A tyrosine sits exposed where a helix gives way to a loop, with a glutamate just before it and an asparagine just after. That short stretch, acidic, aromatic and polar in turn, gives this site its character. It belongs to the putative catalytic core domain of a MazG nucleotide pyrophosphohydrolase from a Gammaproteobacteria bacterium. The binder is a nanobody, changed step by step, with each design built on the best so far, the incumbent. Structures and outcomes alike are computed, and no measured affinity stands behind any of them.

Target sequence: MTFAKEWKTVQAKIHKNAVDRGFWDNERNEGELIALIHSELSEGLEALRKDLDDDKVPEFKGIEAELADAVIRIMDYAEGYNYRVVEAIEAKMAMNKTRERMHGKKF

Starting nanobody: QVQLVESGGGLVQAGGSLRLSCAASGSISSNYGAGWYRQAPGKQRELVAAITGSDIIIYADSVKGRFTLSRDNAKNTVYLQMNSLKPEDTAVYYCNVRQGGNYWGQGTQVTVSS

Here is the predicted structure of the unmutated complex.
Amino acid sequence: MTFAKEWKTVQAKIHKNAVDRGFWDNERNEGELIALIHSELSEGLEALRKDLDDDKVPEFKGIEAELADAVIRIMDYAEGYNYRVVEAIEAKMAMNKTRERMHGKKF
Amino acid sequence: QVQLVESGGGLVQAGGSLRLSCAASGSISSNYGAGWYRQAPGKQRELVAAITGSDIIIYADSVKGRFTLSRDNAKNTVYLQMNSLKPEDTAVYYCNVRQGGNYWGQGTQVTVSS
Repeated sequence: MTFAKEWKTVQAKIHKNAVDRGFWDNERNEGELIALIHSELSEGLEALRKDLDDDKVPEFKGIEAELADAVIRIMDYAEGYNYRVVEAIEAKMAMNKTRERMHGKKF
Repeated sequence: QVQLVESGGGLVQAGGSLRLSCAASGSISSNYGAGWYRQAPGKQRELVAAITGSDIIIYADSVKGRFTLSRDNAKNTVYLQMNSLKPEDTAVYYCNVRQGGNYWGQGTQVTVSS
């Protein structure tokens, strides 16, 4: 199994759960979906400021849980709108590796 | 760029059947997301049936067992077979395609008389 195939399997499971819970019953607003991803990152920032553990899965730091929530929202959104996020990740990784070699001092 | 052409709507008696078609043209991948939504006057546009790029097929509870979604990838066409139609199924039905963007048809009226 490739990374992309495994990612898409998880993405589909995440989306099915969101659909079963009624979140896709009505037409979605993509701006709202983006805002909800931002909200998870904002909660992650708050967790860093306060050094919080997660309320529901306390074996993780709050920032770890909020980053996971953001990724879950990205995967749900990508499945609902058929955006090729994992393919884009792989393409961007390959591009960045080549650019670093060509530039030498890039980060 | 994706263009959608809807057909198959109309007036039908309760208990009857209609088949909606949505032909997509332009730059279409083999794994596009597609479906049907409907909107009755004064109501929010609601899901009827959809299929995702991962082949998850989803039906609204109100249409399960009566409506069947299918997709013919060779023709880039999505079908909605609507059986046992009820007056509450009356709405404008919109085809939706999701592929790097969110594309909507112009809508087709379905009217179910009692």

Both chains are numbered sequentially as shown, not by an antibody scheme. The tyrosine is the target's Tyr81, flanked by Glu79, Gly80 and Asn82. In the starting model, the binder's CDR3 residue Arg98 reached Gly80, Tyr81 and Asn82, while Thr52 and Ser54 in CDR2 held Glu79. Two CDR2 isoleucines, Ile56 and Ile58, lay on the target's Ala12 and Val19. On the framework side, Arg45 formed a salt bridge with the target's Glu27, and Leu47 lay against Asp25.

The first design was S54N/G100K. Ser54, in CDR2, bonded to the target's Glu79 through both its backbone and its side chain; Gly100, in CDR3, only grazed Tyr81, Asn82 and Tyr83. Binding of this binder to the target, given S54N/G100K, was predicted to drop sharply, so the incumbent stayed. The model offered no reliable placement for either new residue. Both side chains are larger than the ones they replaced, which may have crowded the site, but the pair can't be separated.

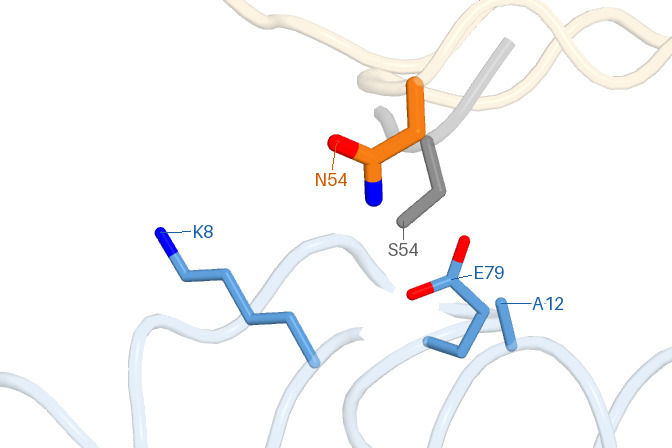
S54N, with the old side chain gray, the new one orange and the target's Lys8, Ala12 and Glu79 blue, laid onto the earlier pose. Dashes in these pictures mark polar contacts in a single prediction; some don't hold up in repeat predictions, and the text doesn't count them.

Next came S29L, in CDR1, where Ser29 made only slight contact with the target's Asn82. Computed for S29L: essentially unaltered binding to the target. The incumbent was kept. Leu29 now lay against the target's Arg84, and the binder's Tyr37 picked up Glu27, but Asn102 let go of Tyr81. The likely reading is that these gains and losses roughly cancelled.

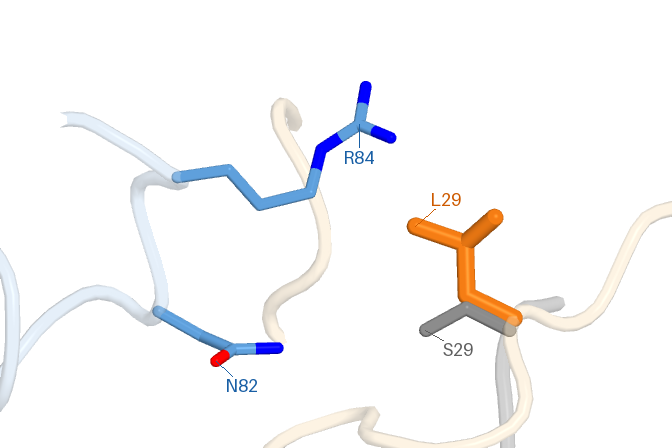
S29L beside the target's Asn82 and Arg84.

G33L/S54A paired a CDR1 glycine that brushed the target's Asn82 with the same Ser54 that held Glu79. Here's my read on G33L/S54A, going by the predictions: probably a large loss in affinity. It was set aside. Neither new side chain could be placed with confidence. Alanine has no hydroxyl, so the side-chain bond to Glu79 was no longer possible, which may be part of the story; Leu33 may be another part.

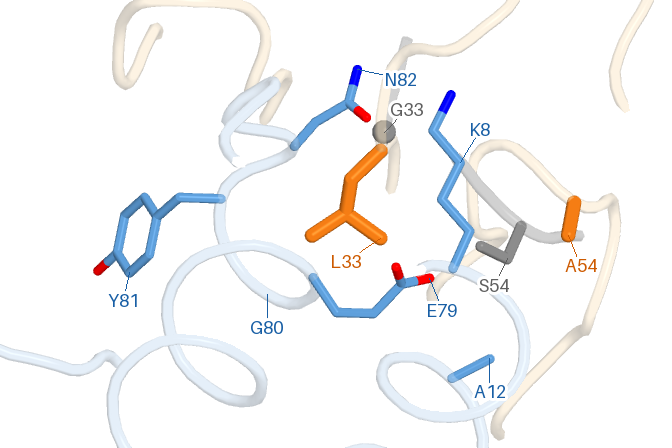
G33L and S54A near the target's Lys8, Ala12, Glu79, Gly80, Tyr81 and Asn82, laid onto the earlier pose.

T52P was a single change in CDR2. Thr52 had hydrogen-bonded to the target's Glu79 and rested against it. T52P vs. the incumbent: predicted weaker, and not carried forward. The position of Pro52 was too uncertain to read contacts from. Proline's side chain has no polar group to offer a glutamate, so losing that bond is a reasonable suspect.

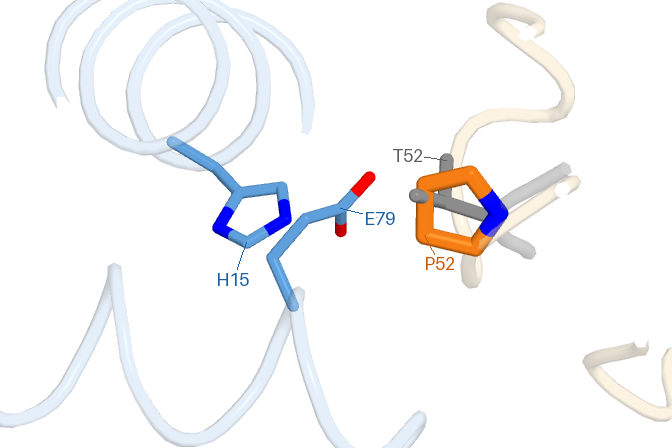
T52P beside the target's His15 and Glu79.

G33Y/G101E changed two glycines, one in CDR1 that skimmed the target's Asn82 and one in CDR3 that skimmed Tyr81 and Tyr83. For the G33Y/G101E variant, we'd expect binding to be on par with the incumbent's, which therefore stayed in place. Tyr33 settled against Gly80 and Asn82, while Glu101 found no lasting contact and Asn102 lost its hold on Tyr81. The new aromatic contact was probably offset by what went missing in CDR3.

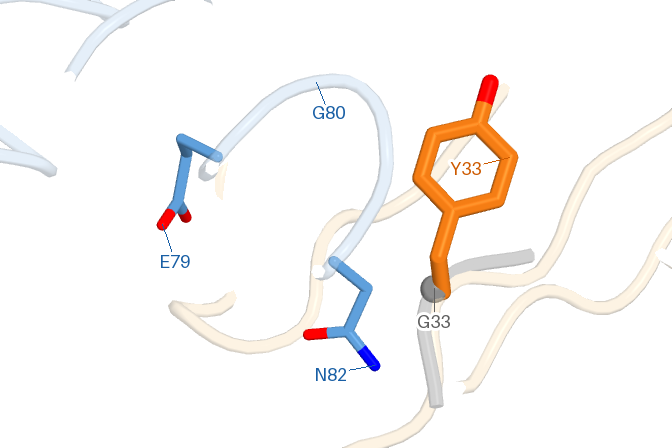
G33Y beside the target's Glu79, Gly80 and Asn82.

G33Y/S54K/G101A brought Tyr33 back, this time with a lysine in place of Ser54, the residue bonded to the target's Glu79, and an alanine in place of Gly101, which had little contact with Tyr81 and Tyr83. I'd call G33Y/S54K/G101A a clear loser for binding the target, as predicted. The incumbent stood. None of the three could be confidently positioned. Lysine's positive charge ought to suit Glu79, so charge alone evidently didn't settle matters; its length compared with serine may have counted against it.

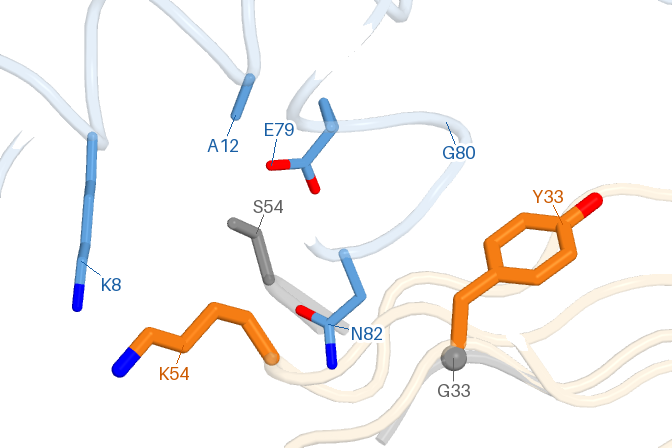
G33Y and S54K near the target's Lys8, Ala12, Glu79, Gly80 and Asn82, laid onto the earlier pose.

I56H was tried alone. Ile56, in CDR2, rested on the target's Ala12, a small nonpolar helix residue. Binding of this binder to the target, given I56H, was predicted to fall a long way, and the change was dropped. No dependable contacts could be read for His56. A flat, polar ring is a poor stand-in for a compact greasy side chain, which may explain the result, though the model can't confirm it.

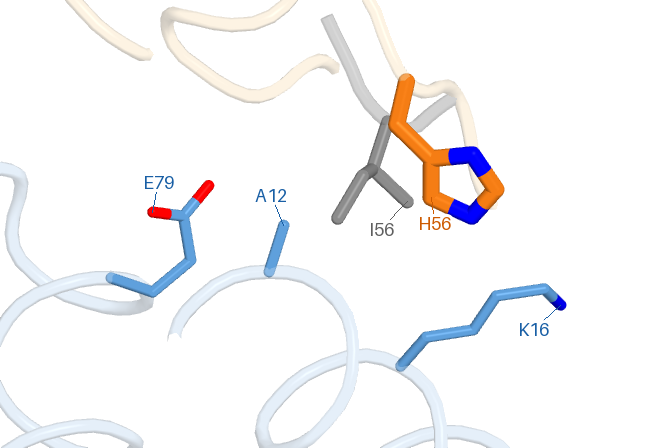
I56H beside the target's Ala12, Lys16 and Glu79, laid onto the earlier pose.

G33I/G100N put side chains on two more glycines: Gly33, close to the target's Asn82, and Gly100, at the edge of Tyr81, Asn82 and Tyr83. Computed for G33I/G100N: much weaker binding to the target. The incumbent was retained. Neither residue had a trustworthy position. Added bulk is one possible cause, but Tyr33 is bulkier than Ile33 and had been tolerated alongside Glu101, so size at position 33 can't be the whole account.

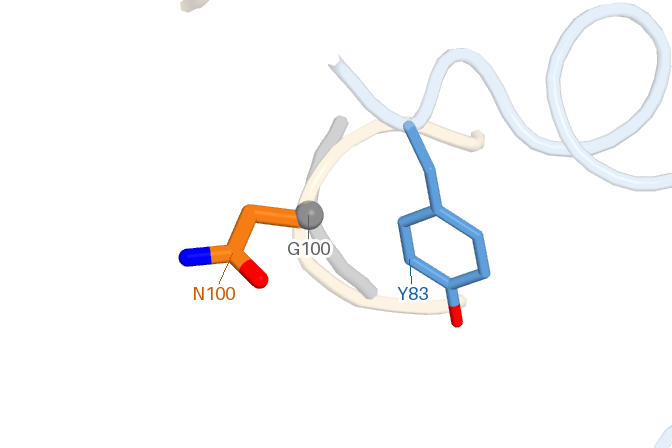
G100N beside the target's Tyr83, laid onto the earlier pose.

G101Y tested that CDR3 glycine by itself, where it had just touched the target's Tyr81 and Tyr83. Here's my read on G101Y: probably a loss in affinity, by the predictions, so it went no further. Where Tyr101 ends up is unclear. An extra aromatic might have been hoped to pair with the target's tyrosines, but its size more likely crowded a spot that had held no side chain at all.

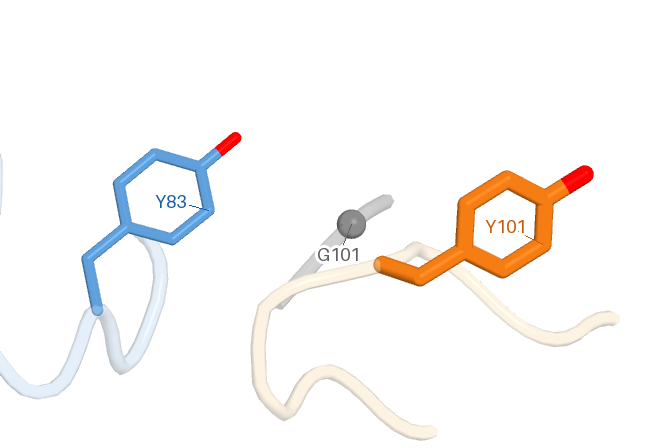
G101Y beside the target's Tyr83.

N102V changed the CDR3 asparagine that lay against the target's Tyr81. N102V vs. the incumbent: predicted equivalent, so the incumbent was unchanged. Val102 kept no steady contact with the target, and elsewhere the Arg45 salt bridge to Glu27 and Leu47's packing on Asp25 disappeared from the model. That so much could go at no predicted cost suggests Asn102's contact with Tyr81 contributed little. It is also a warning against simply counting contacts.

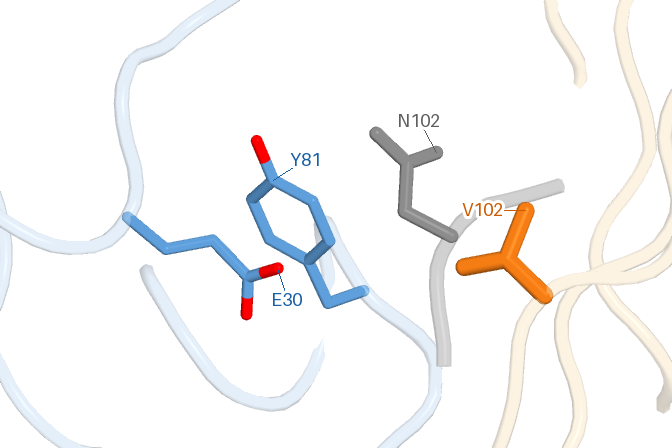
N102V beside the target's Glu30 and Tyr81.

N31H/G101V joined a CDR1 change to a CDR3 one. Asn31 bonded to the target's Asn82 through its backbone, and Gly101 sat lightly near Tyr81 and Tyr83. For the N31H/G101V variant, we'd expect binding to be far weaker than the incumbent's, and it was not adopted. No firm pose emerged for either residue. Both new side chains are larger than the old ones, which may have disturbed the fit, but nothing here says which mattered more.

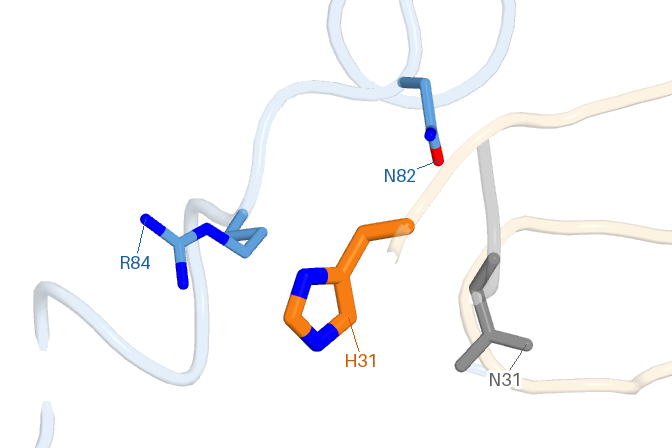
N31H beside the target's Asn82 and Arg84.

I58Y addressed the other CDR2 isoleucine, which lay on the target's Val19. I'd call I58Y a winner for binding the target, as predicted, and it became the new incumbent. Tyr58 kept Val19 and added Trp24, while the binder's Tyr37 now met Glu27. A broad aromatic ring can cover more nonpolar surface than isoleucine and sits well beside a tryptophan. Since this was a lone change, the predicted gain belongs to it.

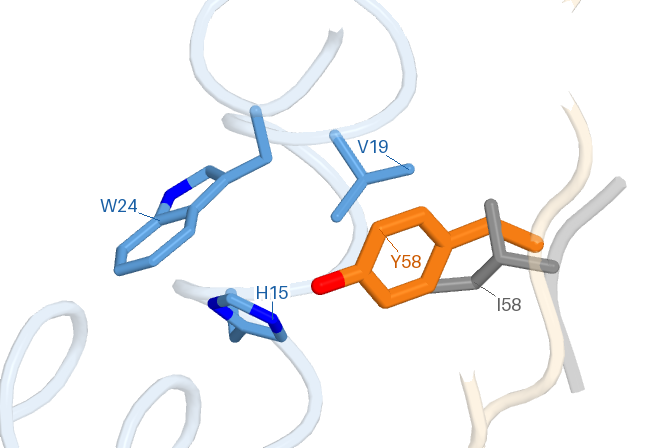
I58Y beside the target's His15, Val19 and Trp24.

T52Y returned to the CDR2 threonine that bonded to and rested on the target's Glu79. Binding of this binder to the target, given T52Y, was predicted to drop steeply. The incumbent, now carrying Tyr58, held its place. The contacts of Tyr52 couldn't be resolved. Tyrosine does keep a hydroxyl, so having one isn't enough; its much greater size is the likelier problem in a spot that threonine filled neatly.

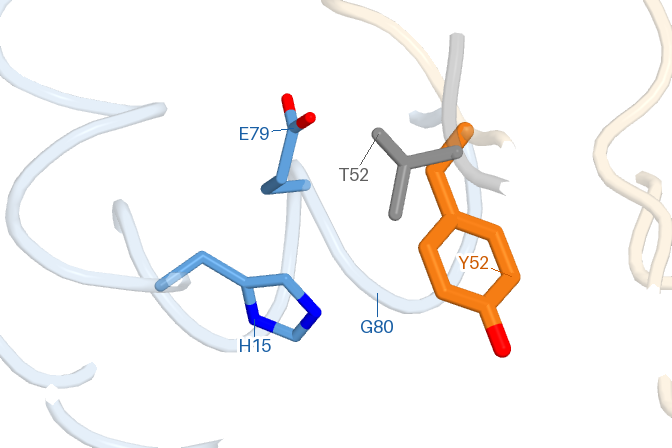
T52Y beside the target's His15, Glu79 and Gly80.

G53F/I56N/Y58P rewrote much of CDR2. Gly53 was only lightly in touch with the target's Glu79 and Asn82, Ile56 now covered Ala12 and Lys16, and Tyr58 covered Val19 and Trp24. Computed for G53F/I56N/Y58P: far weaker binding to the target. All three were discarded, and none had a believable placement. Proline gives up the aromatic ring just gained at position 58, a plausible contributor, though Phe53 and Asn56 could share the blame.

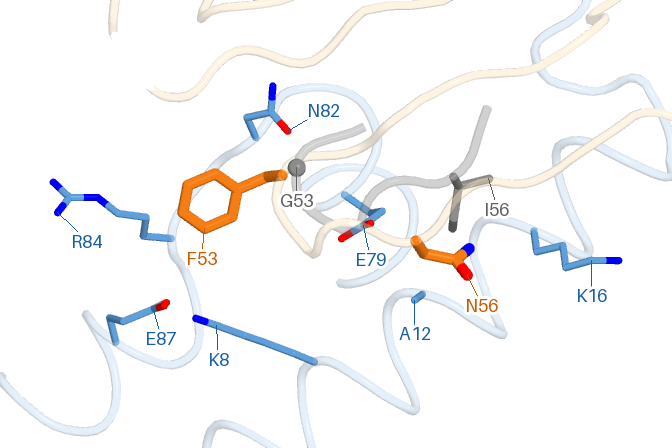
G53F and I56N near the target's Lys8, Ala12, Lys16, Glu79, Asn82, Arg84 and Glu87.

Y32F/G33R/Y58W combined two CDR1 changes, at residues with marginal contact to the target's Asn82, with a tryptophan for Tyr58, which rested on Val19 and Trp24. Here's my read on Y32F/G33R/Y58W: probably a severe loss in affinity, on the predictions. The incumbent remained. The model couldn't settle any of the three. Trp58 is still aromatic but larger, so it may have outgrown its space; Arg33 is an equally open suspect.

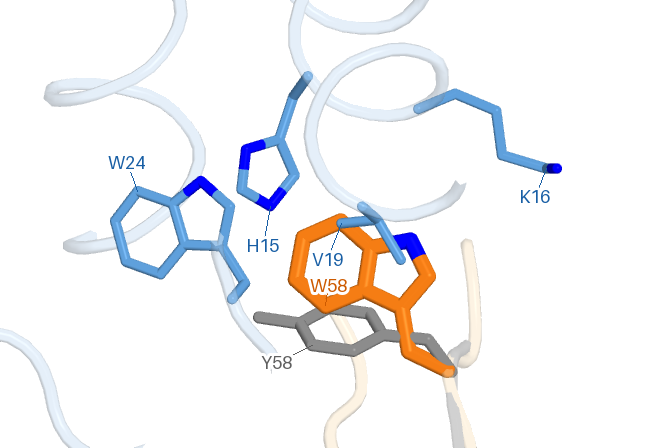
Y58W beside the target's His15, Lys16, Val19 and Trp24, laid onto the earlier pose.

G33Q isolated position 33, whose glycine came close to the target's Asn82 without really engaging it. G33Q vs. the incumbent: predicted weaker, so glycine stayed. Gln33 did lie against Asn82, a fuller contact than before. Two polar amides side by side look compatible, and the contacts don't explain the decline.

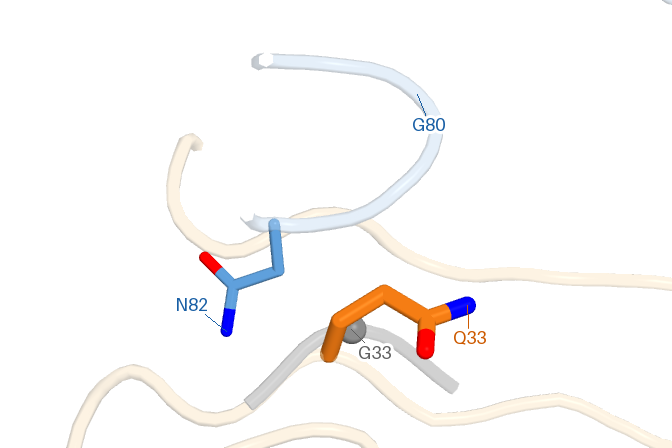
G33Q beside the target's Gly80 and Asn82.

S29N/R98Y touched CDR1 and the heart of CDR3. Ser29 had no stable contact, but Arg98 bonded through its side chain to the backbone of the target's Gly80, through its own backbone to Asn82, and rested on Tyr81. For the S29N/R98Y variant, we'd expect binding to be much weaker than the incumbent's, and it was rejected. Neither residue was placed convincingly. Tyrosine lacks arginine's charge and long polar reach, so losing Arg98 is the likelier cause, though Asn29 came with it.

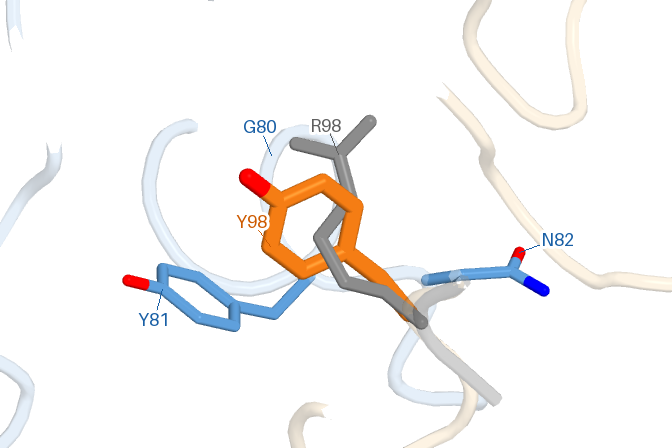
R98Y beside the target's Gly80, Tyr81 and Asn82, laid onto the earlier pose.

I56Q/Q99D/N102M spanned CDR2 and CDR3. Ile56 covered the target's Ala12 and Lys16, Gln99 had a faint contact with Tyr81 and Asn82, and Asn102 a similarly faint one with Glu30 and Tyr81. I'd call I56Q/Q99D/N102M a winner for binding the target, as predicted, and it became the incumbent. Gln56 kept Ala12 but not Lys16, Asp99 remained peripheral, and Met102 lay on Tyr81. Gly100 gained backbone bonds to Tyr81 and Asn82, and Gly101 one to Tyr81, while Tyr37 lost Glu27. Those new bonds may underlie the gain, but no single change can claim it.

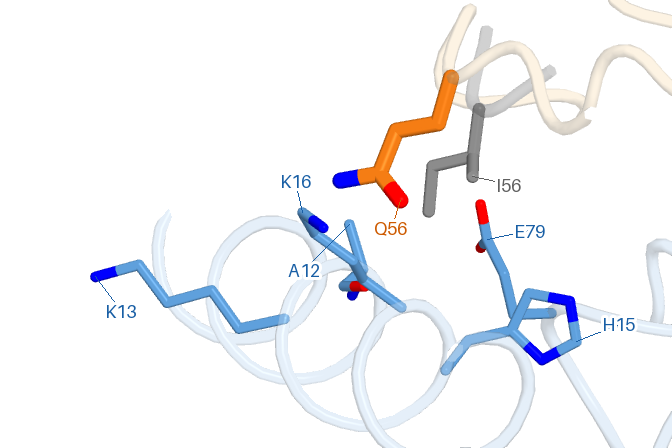
I56Q beside the target's Ala12, Lys13, His15, Lys16 and Glu79.

Y58F/M102N took the hydroxyl off Tyr58, which now lay across the target's His15, Lys16 and Val19, and returned position 102, resting on Tyr81, to asparagine. Binding of this binder to the target, given Y58F/M102N, was predicted to rise, and the pair was carried forward. Phe58 and Asn102 kept the same neighbors. Arg45 packed against Glu27 and Gln56 gained a hydrogen bond to Glu79, while Ser54's backbone bond to Glu79 and both of Gly100's backbone bonds were lost. Phe58 keeps the ring without the polar group, which may suit this surface, but the two changes weren't separated.

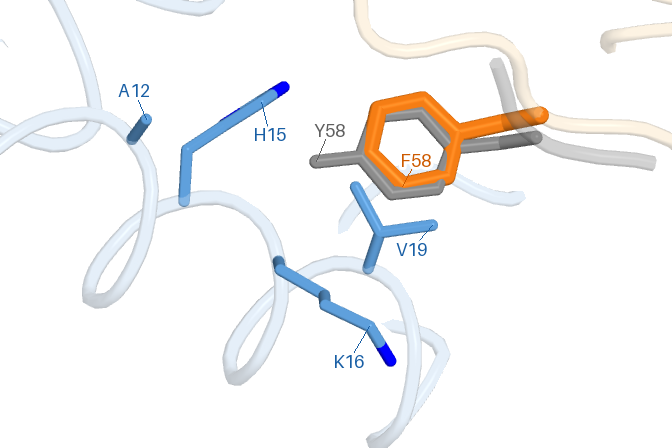
Y58F beside the target's Ala12, His15, Lys16 and Val19.

That last design is the overall best, predicted to bind far more strongly than the starting nanobody, with a moderately confident modelled interface. It differs from the start at three positions: Gln56, Phe58 and Asp99.

Best design: QVQLVESGGGLVQAGGSLRLSCAASGSISSNYGAGWYRQAPGKQRELVAAITGSDQIFYADSVKGRFTLSRDNAKNTVYLQMNSLKPEDTAVYYCNVRDGGNYWGQGTQVTVSS

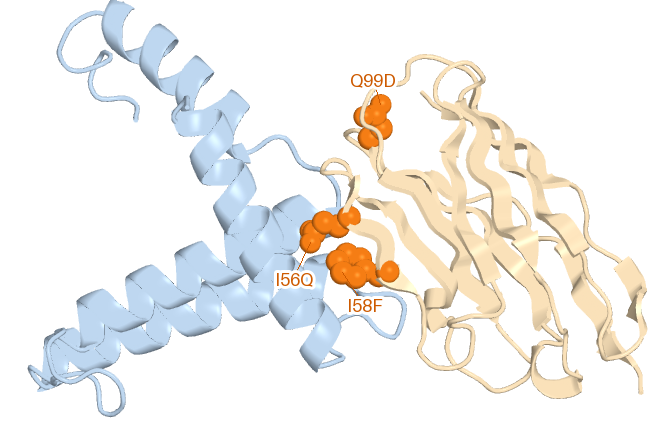
The whole complex, with the target pale blue, the binder pale orange and the changed side chains as orange spheres.

What does this target want from a binder? The predictions favor a single aromatic ring at position 58, over the patch formed by His15, Lys16 and Val19. Tyrosine helped by itself, and phenylalanine did well alongside a second change. Proline and tryptophan appeared only in poor combinations, so the case against them is suggestive.

Around Glu79, the predictions favor small, hydroxyl-bearing residues. Thr52 is the firmest lesson, since proline and tyrosine each failed there alone. Ser54 looks similar, but asparagine, alanine and lysine were all tested in company. At position 56, next to Ala12, histidine did badly alone, yet glutamine belonged to a favored trio and later bonded to Glu79. Polarity there is acceptable, then, if the side chain fits.

In CDR3, Arg98 is worth keeping for its hold on Gly80, Tyr81 and Asn82, though its one replacement came with another change. Position 102 is forgiving: valine made no real difference, and both methionine and asparagine appeared in improved designs. Asp99 is compatible with a strong prediction, but its own share is unknown.

The glycines call for restraint. Glutamine at 33 and tyrosine at 101 were each predicted to hurt alone, and most other substitutions at 33, 100 and 101 sat in losing combinations; G33Y/G101E, which broke even, shows the rule isn't absolute. On the framework side, the models repeatedly set Arg45 against the acidic Glu27, a sensible pairing of charges that no design tested directly. Overall, the predictions favor an aromatic ring on the helix patch, compact polar groups at Glu79, an arginine by Tyr81, and little added bulk in the glycine-rich loops.